# Mutating a nanobody against a DUF2283 protein

## The starting design

The target is a DUF2283 domain-containing protein from Oscillatoriales, and the binder is a nanobody (VHH). All structures and effects on binding described here come from computational prediction, not from laboratory measurement.

Target sequence: MEITVDNAVDAAYIRLSSSEIVDSETVSDDIIFDYDKDDRVIGVEVLRFSRQQLDNLLKTIPFESESQKSELINLWNFKRAIA

Starting nanobody: QVQLVESGGGLVQAGGSLRLSCAASGFSVRLFTVYWYRQAPGKEREWVAAIIASSDRTEYADSVKGRFTISRDNAKNTVYLQMNSLKPEDTAVYYCYVLSYREYWGQGTQVTVSA

Predicted structure:
């Protein structure tokens, strides 16, 4: 898992998997899901990154495992601390 | 293979207009938020405009609001930046960029605005 932050636009990209992106959907004003060919969520674009609350993301993302969820929590907290 | 190619730059007098194009291959511009950045000589790269993935939502830096318009043509797989009321301060190399493919910047197109 990787999180890329662009401070100039206050946006982040969460890459959950290396699979190819074949579709996307705006699921809320600031959250876009990217899907692979099997309709798995493999990427998340987060707008207004500095204003987002981790708890809302954790409720929204359909994690494949608790390990994936824990990894996001750690990476997110790190990126917010250094943003 | 993901590729972005900017075009439409050139020399223009202050007050003039240009339309930049960002032609994409290897992905659909409908599916991704596309950003325009610019970099003037001796300055850091700065964000200019964005068109949000799977929507018509657009966002602009304060320095270009009311003068620049970003748009997307899904049939041509191309994003445009219409630049009106150009100023010498707009002189820069303009790049398009996609955050989900952060390693795939375009080559840039030079815009020069003469006084």

Residues are numbered sequentially along each chain, not by an antibody scheme.

The nanobody sits mainly on the target's β-strands. In CDR1, Arg30 forms a salt bridge with target Asp23, Leu31 and Phe32 rest on nearby residues, and Thr33 and Tyr35 hydrogen-bond to target Glu45. In CDR2, Ile52 and Ala53 meet target Leu47 and Ile32, while Arg57 and Glu59 pair with target Asp30 and Arg48. CDR3 lays Leu99 across target Ala11 to Tyr13. From the framework, Tyr37 hydrogen-bonds to target Asp6 and Trp47 leans on target Val9.

Each variant is made from the best design so far and compared with it. All mutations are in the nanobody.

## L99G

Leu99 in CDR3 covers target Ala11, Ala12 and Tyr13, and L99G removes its side chain. Predicted binding is greatly reduced, and the variant has no reliable placement on the target. The leucine probably supplies needed hydrophobic contact over the small alanines, and glycine may also loosen the loop.

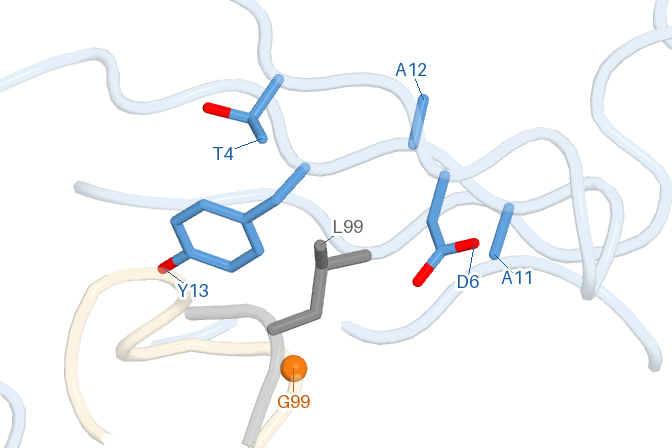
L99G is overlaid on the earlier pose near target Ala11, Ala12 and Tyr13, with the old side chain in gray, the new residue in orange and target residues in blue. The close-ups each come from a single predicted structure, whose polar contacts are dashed; a bond that most other predictions lack is treated as absent in the text.

## R30K

R30K exchanges the CDR1 arginine that pairs with target Asp23 for another positive residue. The mutation is predicted to be tolerated but brings no gain, so it is not kept. Lys30 makes no lasting target contact, which suggests that this salt bridge contributes little.

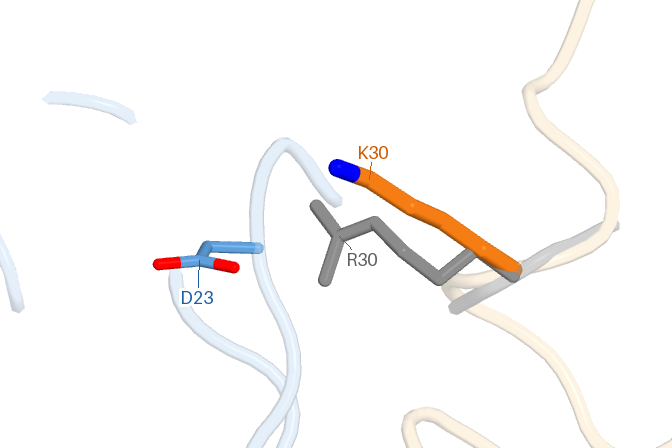
R30K is shown beside target Asp23.

## A53S and R57I

In CDR2, Ala53 touches target Ile32 and makes a backbone hydrogen bond to Thr26. Arg57 bonds to the backbone of target Asp29 and pairs with Asp30, close to the like-charged Arg48. Together, A53S and R57I are predicted to be very damaging, and no dependable complex emerges. A hydroxyl in a tight nonpolar spot could be responsible, as could the loss of arginine's polar contacts.

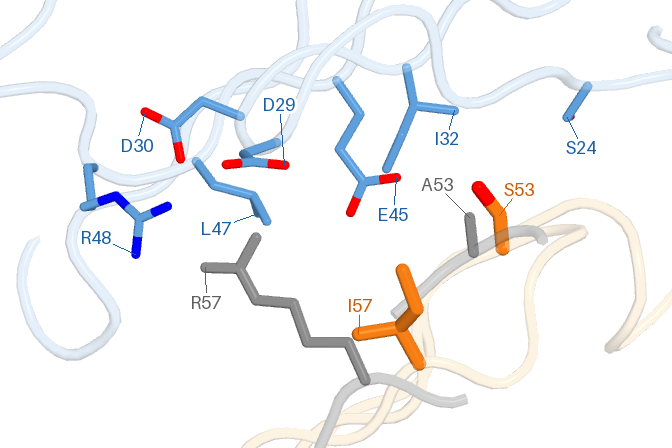
A53S and R57I appear with target Asp29, Asp30, Ile32 and Arg48.

## L99W and Y101W

This variant puts tryptophan at two CDR3 positions: Leu99, over target Ala11 to Tyr13, and Tyr101, which only grazes target Arg15 and Ile21. It is expected to be a much weaker binder, and its position on the target is uncertain. The large rings may not fit, although the effect cannot be assigned to either one.

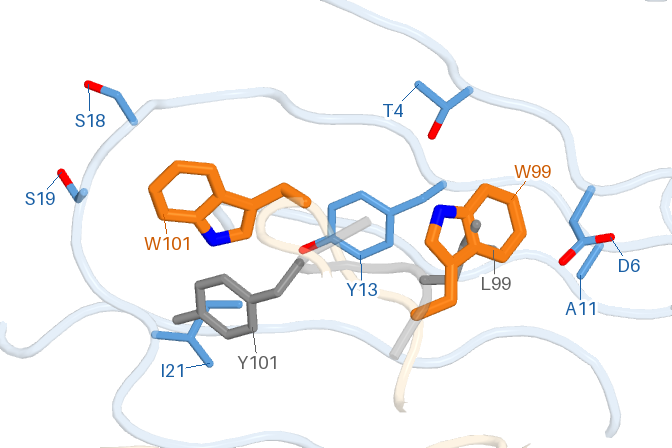
L99W and Y101W are shown near target Thr4, Ala11, Tyr13 and Ile21.

## S54L and S100I

Ser54 in CDR2 hydrogen-bonds to target Ser24. Ser100 in CDR3 lies against target Tyr13 and makes a backbone hydrogen bond to Arg15. With S54L and S100I, predicted binding is sharply reduced, leaving no trustworthy pose to inspect. Both mutations replace a small polar group with hydrophobic bulk, and this variant cannot separate their effects.

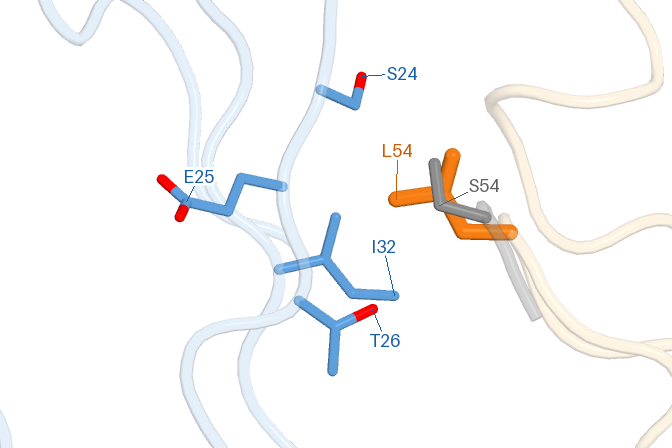
S54L is shown with target Ser24, Glu25, Thr26 and Ile32.

## L31F

Leu31 in CDR1 rests on target Asp23 and Ser24, with a backbone hydrogen bond to the latter. L31F leaves predicted binding essentially unchanged, and the starting design remains the best so far.

The ring spreads along target Ile21 to Ser24, but the backbone bond is gone. Elsewhere, binder Thr33 gains a backbone bond to target Glu45, and binder Leu99 loses contact with target Tyr13. The gains and losses may simply cancel.

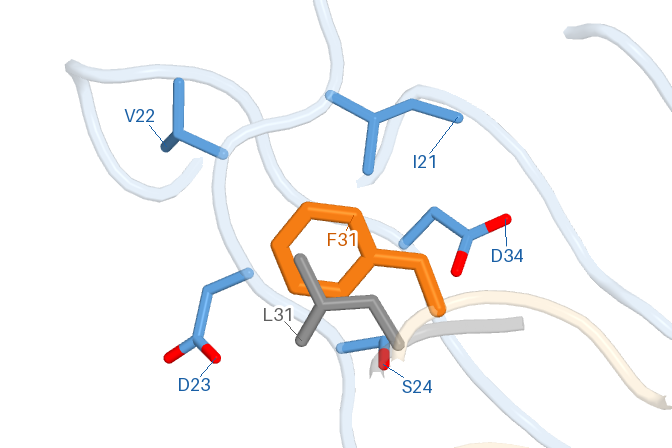
L31F lies alongside target Ile21, Val22, Asp23 and Ser24.

## Y35W and S54V

Tyr35 in CDR1 touches target Val9 and hydrogen-bonds to Glu45, while Ser54 in CDR2 bonds to target Ser24. Y35W and S54V remove both hydroxyls. Predicted binding is greatly improved, and this becomes the best design so far.

Trp35 spans target Val9, Ala11 and Leu47, and Val54 sits against target Ser24 and Glu25. Binder Thr33 gains a backbone bond to target Glu45, while Ala53 loses its bond to target Thr26 and Ser100 eases away from target Tyr13. Broader nonpolar contact seems to outweigh the lost hydrogen bonds, though neither mutation can be credited alone.

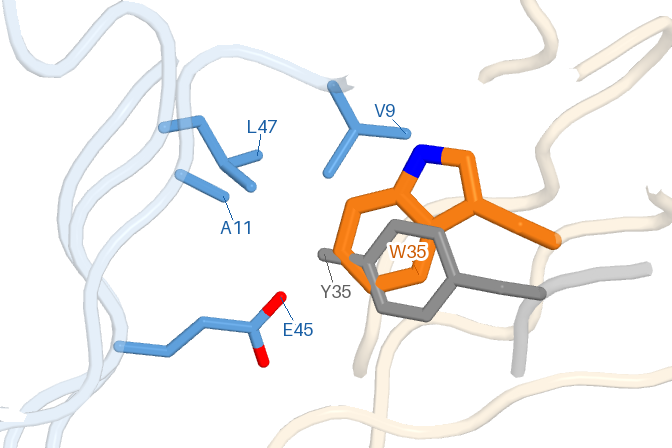
Y35W is shown among target Val9, Ala11, Glu45 and Leu47.

## V54L and S100E

V54L lengthens the side chain against target Ser24 and Glu25, and S100E adds a charge where serine now only brushes target Tyr13 and Ile21. The pair is predicted to be harmful and is not kept.

Leu54 retains valine's partners. Glu100 contacts target Tyr13 and Ile21 and makes a backbone bond to Arg15, but it also approaches the acidic Asp34 and Glu45. The loop's other contacts shift, with binder Tyr101 leaving target Tyr13 and Arg15. Charge repulsion is a plausible cause of the decline.

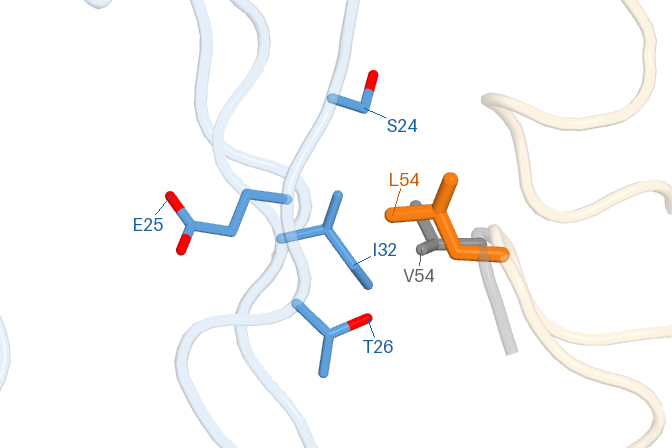
V54L appears with target Ser24, Glu25, Thr26 and Ile32.

## F32Y and T33N

In CDR1, Phe32 leans on target Ile21, and Thr33 bonds to target Glu45 through both backbone and side chain. Combining F32Y with T33N is predicted to be highly damaging, and the nanobody no longer docks convincingly. Both replacements are larger and more polar, which this closely fitted stretch may not accommodate.

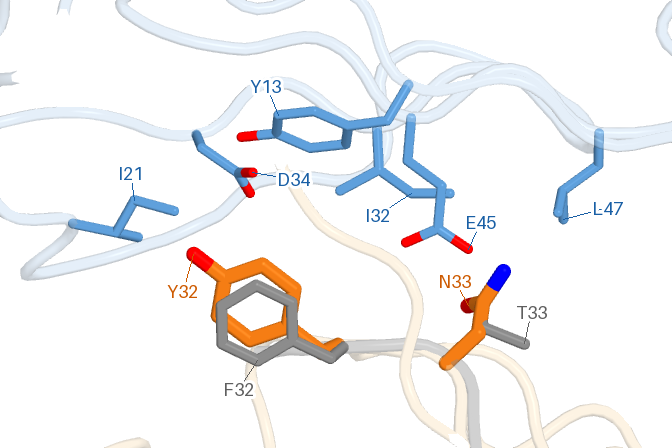
F32Y and T33N are overlaid on the earlier pose near target Ile21, Asp34 and Glu45.

## S100M and E103H

In CDR3, Ser100 makes only glancing contact with target Tyr13 and Ile21, and Glu103 sits near the like-charged target Asp6. S100M with E103H is predicted to be advantageous, and both are carried forward.

His103 settles against target Thr4 and Asp6, whereas Met100 hardly reaches the target. Binder Phe32 gains contact with target Asp34, and binder Arg57 loses its salt bridge to target Asp30. Replacing repulsion with contact at position 103 is the likelier explanation, but no variant isolates it.

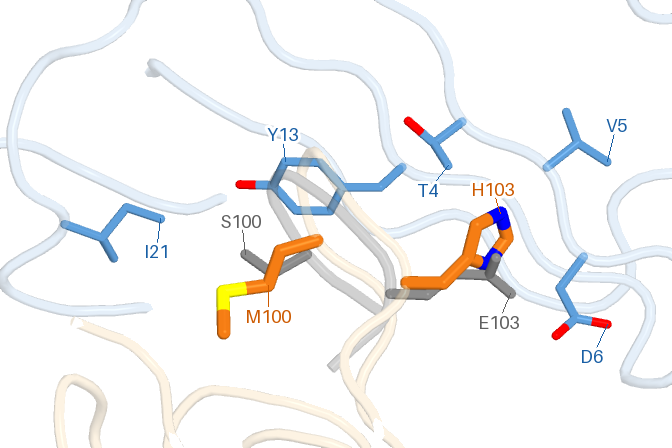
E103H and S100M are shown with target Thr4, Asp6, Tyr13 and Ile21.

## W35I

W35I puts a smaller, branched side chain in place of the ring covering target Val9, Ala11 and Leu47. The variant is expected to be a far weaker binder, and it has no well-defined pose. Hydrophobicity alone appears insufficient here, probably because isoleucine lacks the reach and flat face of an aromatic ring.

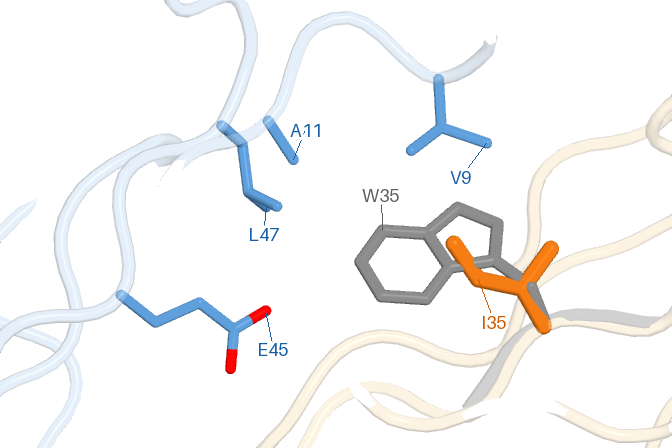
W35I is overlaid on the earlier pose beside target Val9, Ala11, Glu45 and Leu47.

## R57S and H103Y

Binder Arg57 still bonds to the backbone of target Asp29, and binder His103 touches target Thr4 and Asp6. R57S with H103Y is predicted to be very harmful.

Ser57 has no stable partner. Tyr103 keeps target Thr4 and bonds to the backbone of Val5 but gives up Asp6, and binder Phe32 loses target Asp34. Both variants that replace Arg57 fare badly, hinting that its reach matters, although each carries a second mutation.

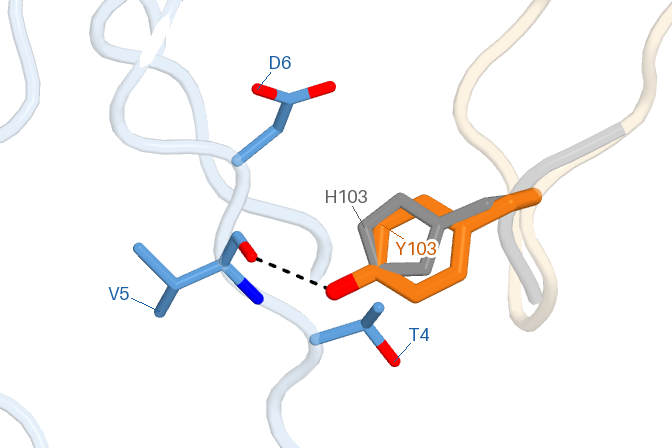
H103Y is shown next to target Thr4, Val5 and Asp6.

## R30K in the updated design

Arg30 still pairs with target Asp23 in the best design so far. Here R30K is predicted to be harmless, and with no advantage it is again set aside. The lysine holds no persistent contact, supporting the view that this salt bridge is dispensable.

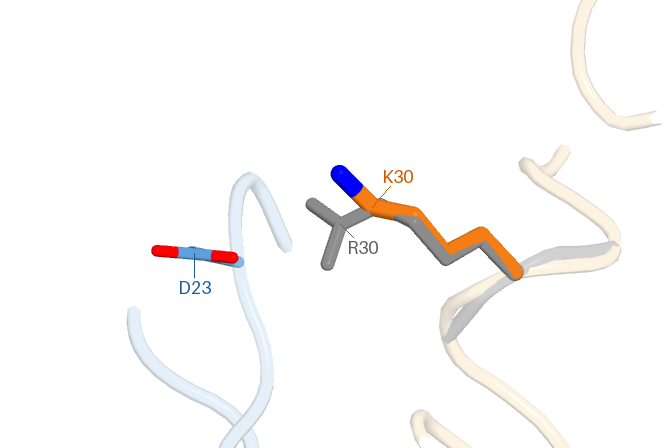
R30K appears opposite target Asp23.

## V54L

V54L now comes alone, enlarging the valine that rests on target Ser24 and Glu25. It is predicted to be helpful, giving a new best design so far.

Leu54 touches the same residues, perhaps filling the space more fully. Binder Phe32 gains contact with target Glu45, while the hydrogen bonds from binder Leu31 and Thr33 disappear. The result suggests that S100I and S100E caused the earlier setbacks involving Leu54, although the surrounding sequences differed.

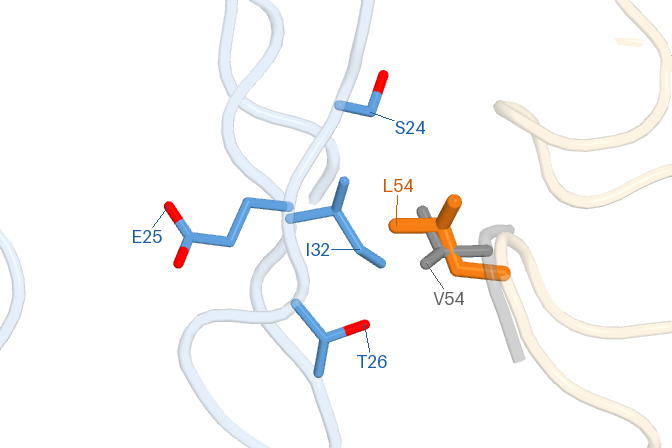
V54L is shown against target Ser24, Glu25, Thr26 and Ile32.

## L54A

L54A trims the leucine over target Ser24 and Glu25 to a methyl group. Predicted binding is strongly reduced. Ala54 still touches both residues, and the hydrogen bonds of binder Leu31 and Thr33 return, but Phe32 loses target Asp34 and Glu45. Bulk at position 54, with the accompanying fit of Phe32, appears to be worth more than those bonds.

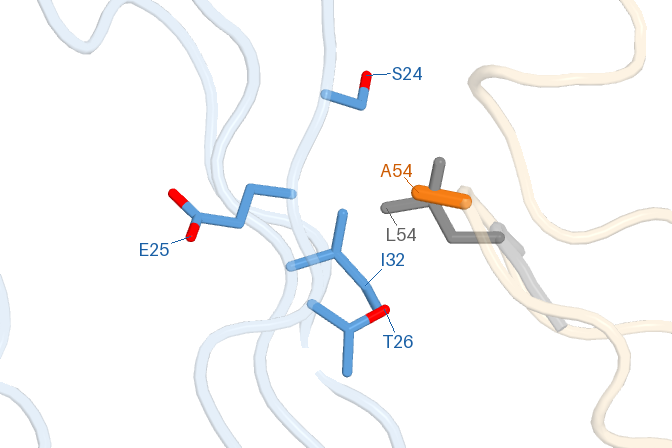
L54A is drawn with target Ser24, Glu25, Thr26 and Ile32.

## W35Y and Y101D

W35Y restores tyrosine where tryptophan covers target Val9, Ala11 and Leu47. Y101D replaces a CDR3 residue that now lies against target Arg15 and makes a backbone bond to Thr4. The combination is predicted to be severely damaging, with no credible bound arrangement. It may sacrifice nonpolar coverage while adding negative charge near an acidic surface. Since the starting design docks with Tyr35, that reversion may not be the whole explanation.

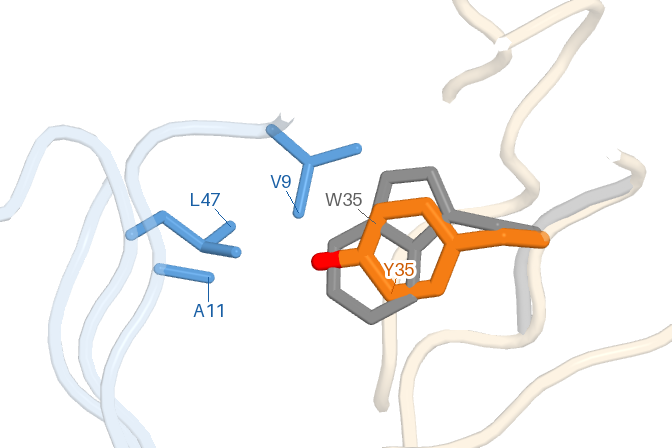
W35Y is overlaid on the earlier pose near target Val9, Ala11 and Leu47.

## A53Q

A53Q lengthens a CDR2 residue that lightly touches target Thr26, Ile32 and Glu45. The result is expected to be a much weaker binder, and its placement is unresolved. Light contact need not mean spare room, and glutamine is probably too large or too polar for this spot.

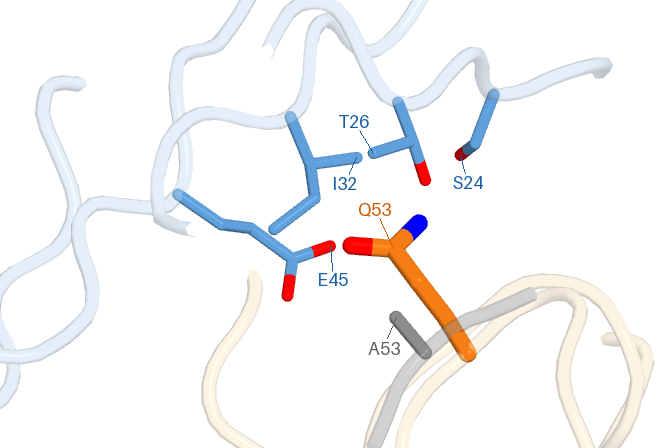
A53Q is shown among target Ser24, Thr26, Ile32 and Glu45.

## I52P

Ile52 in CDR2 rests against target Leu47. With I52P, predicted binding is greatly reduced and no reliable complex forms. Proline restricts the backbone and lacks an amide hydrogen, so it may distort CDR2 as well as weaken the hydrophobic contact.

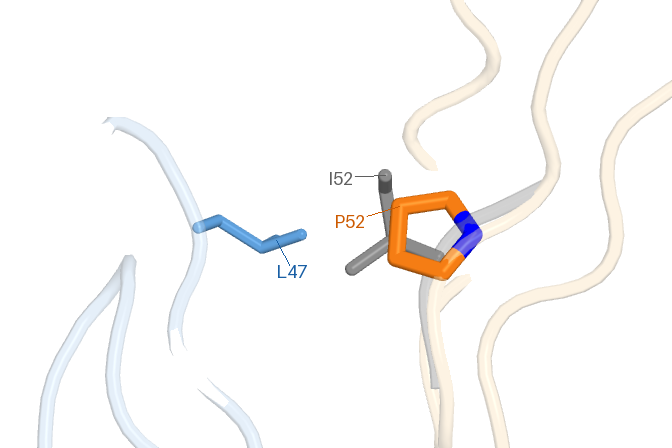
I52P is overlaid on the earlier pose beside target Leu47.

## The best design

The best design overall is the variant made by V54L alone. Relative to the start it carries Y35W, S54L, S100M and E103H. Its predicted binding is greatly improved, and its interface is modelled with confidence.

Final nanobody: QVQLVESGGGLVQAGGSLRLSCAASGFSVRLFTVWWYRQAPGKEREWVAAIIALSDRTEYADSVKGRFTISRDNAKNTVYLQMNSLKPEDTAVYYCYVLMYRHYWGQGTQVTVSA

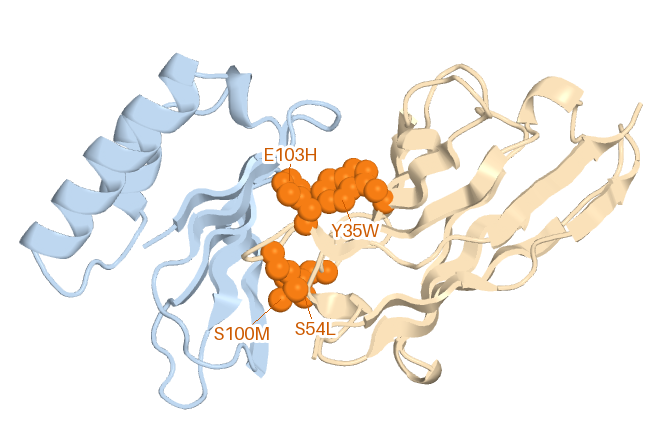
The final complex shows the target in pale blue and the binder in pale orange, with side chains that differ from the start as orange spheres.

## What this target wants from a binder

The predictions favor well-fitted nonpolar coverage of target Val9, Ala11, Ala12 and Leu47. On the binder, that means a broad aromatic Trp35 and the aliphatic Leu99 and Ile52, with framework Tyr37 and Trp47 alongside. In CDR2, they favor leucine over smaller residues at position 54, against target Ser24 and Glu25, and a small alanine at 53.

Near target Asp6, the favored design has histidine in place of glutamate at binder position 103, with hydrogen bonds from Tyr37 and Tyr97. It also retains Phe32, Thr33, Tyr101 and Arg57, the last again paired with target Asp30. The evidence for these four residues, and for His103, comes only from paired mutations. Binder positions 30 and 31 tolerate the conservative replacements tried.

The predictions argue against isoleucine at binder position 35, proline at 52, glutamine at 53, alanine at 54 and glycine at 99. More tentatively, they disfavor acidic residues at 100, 101 and 103. Overall, they favor side chains that fill the available space on this target, even at the cost of some hydrogen bonds.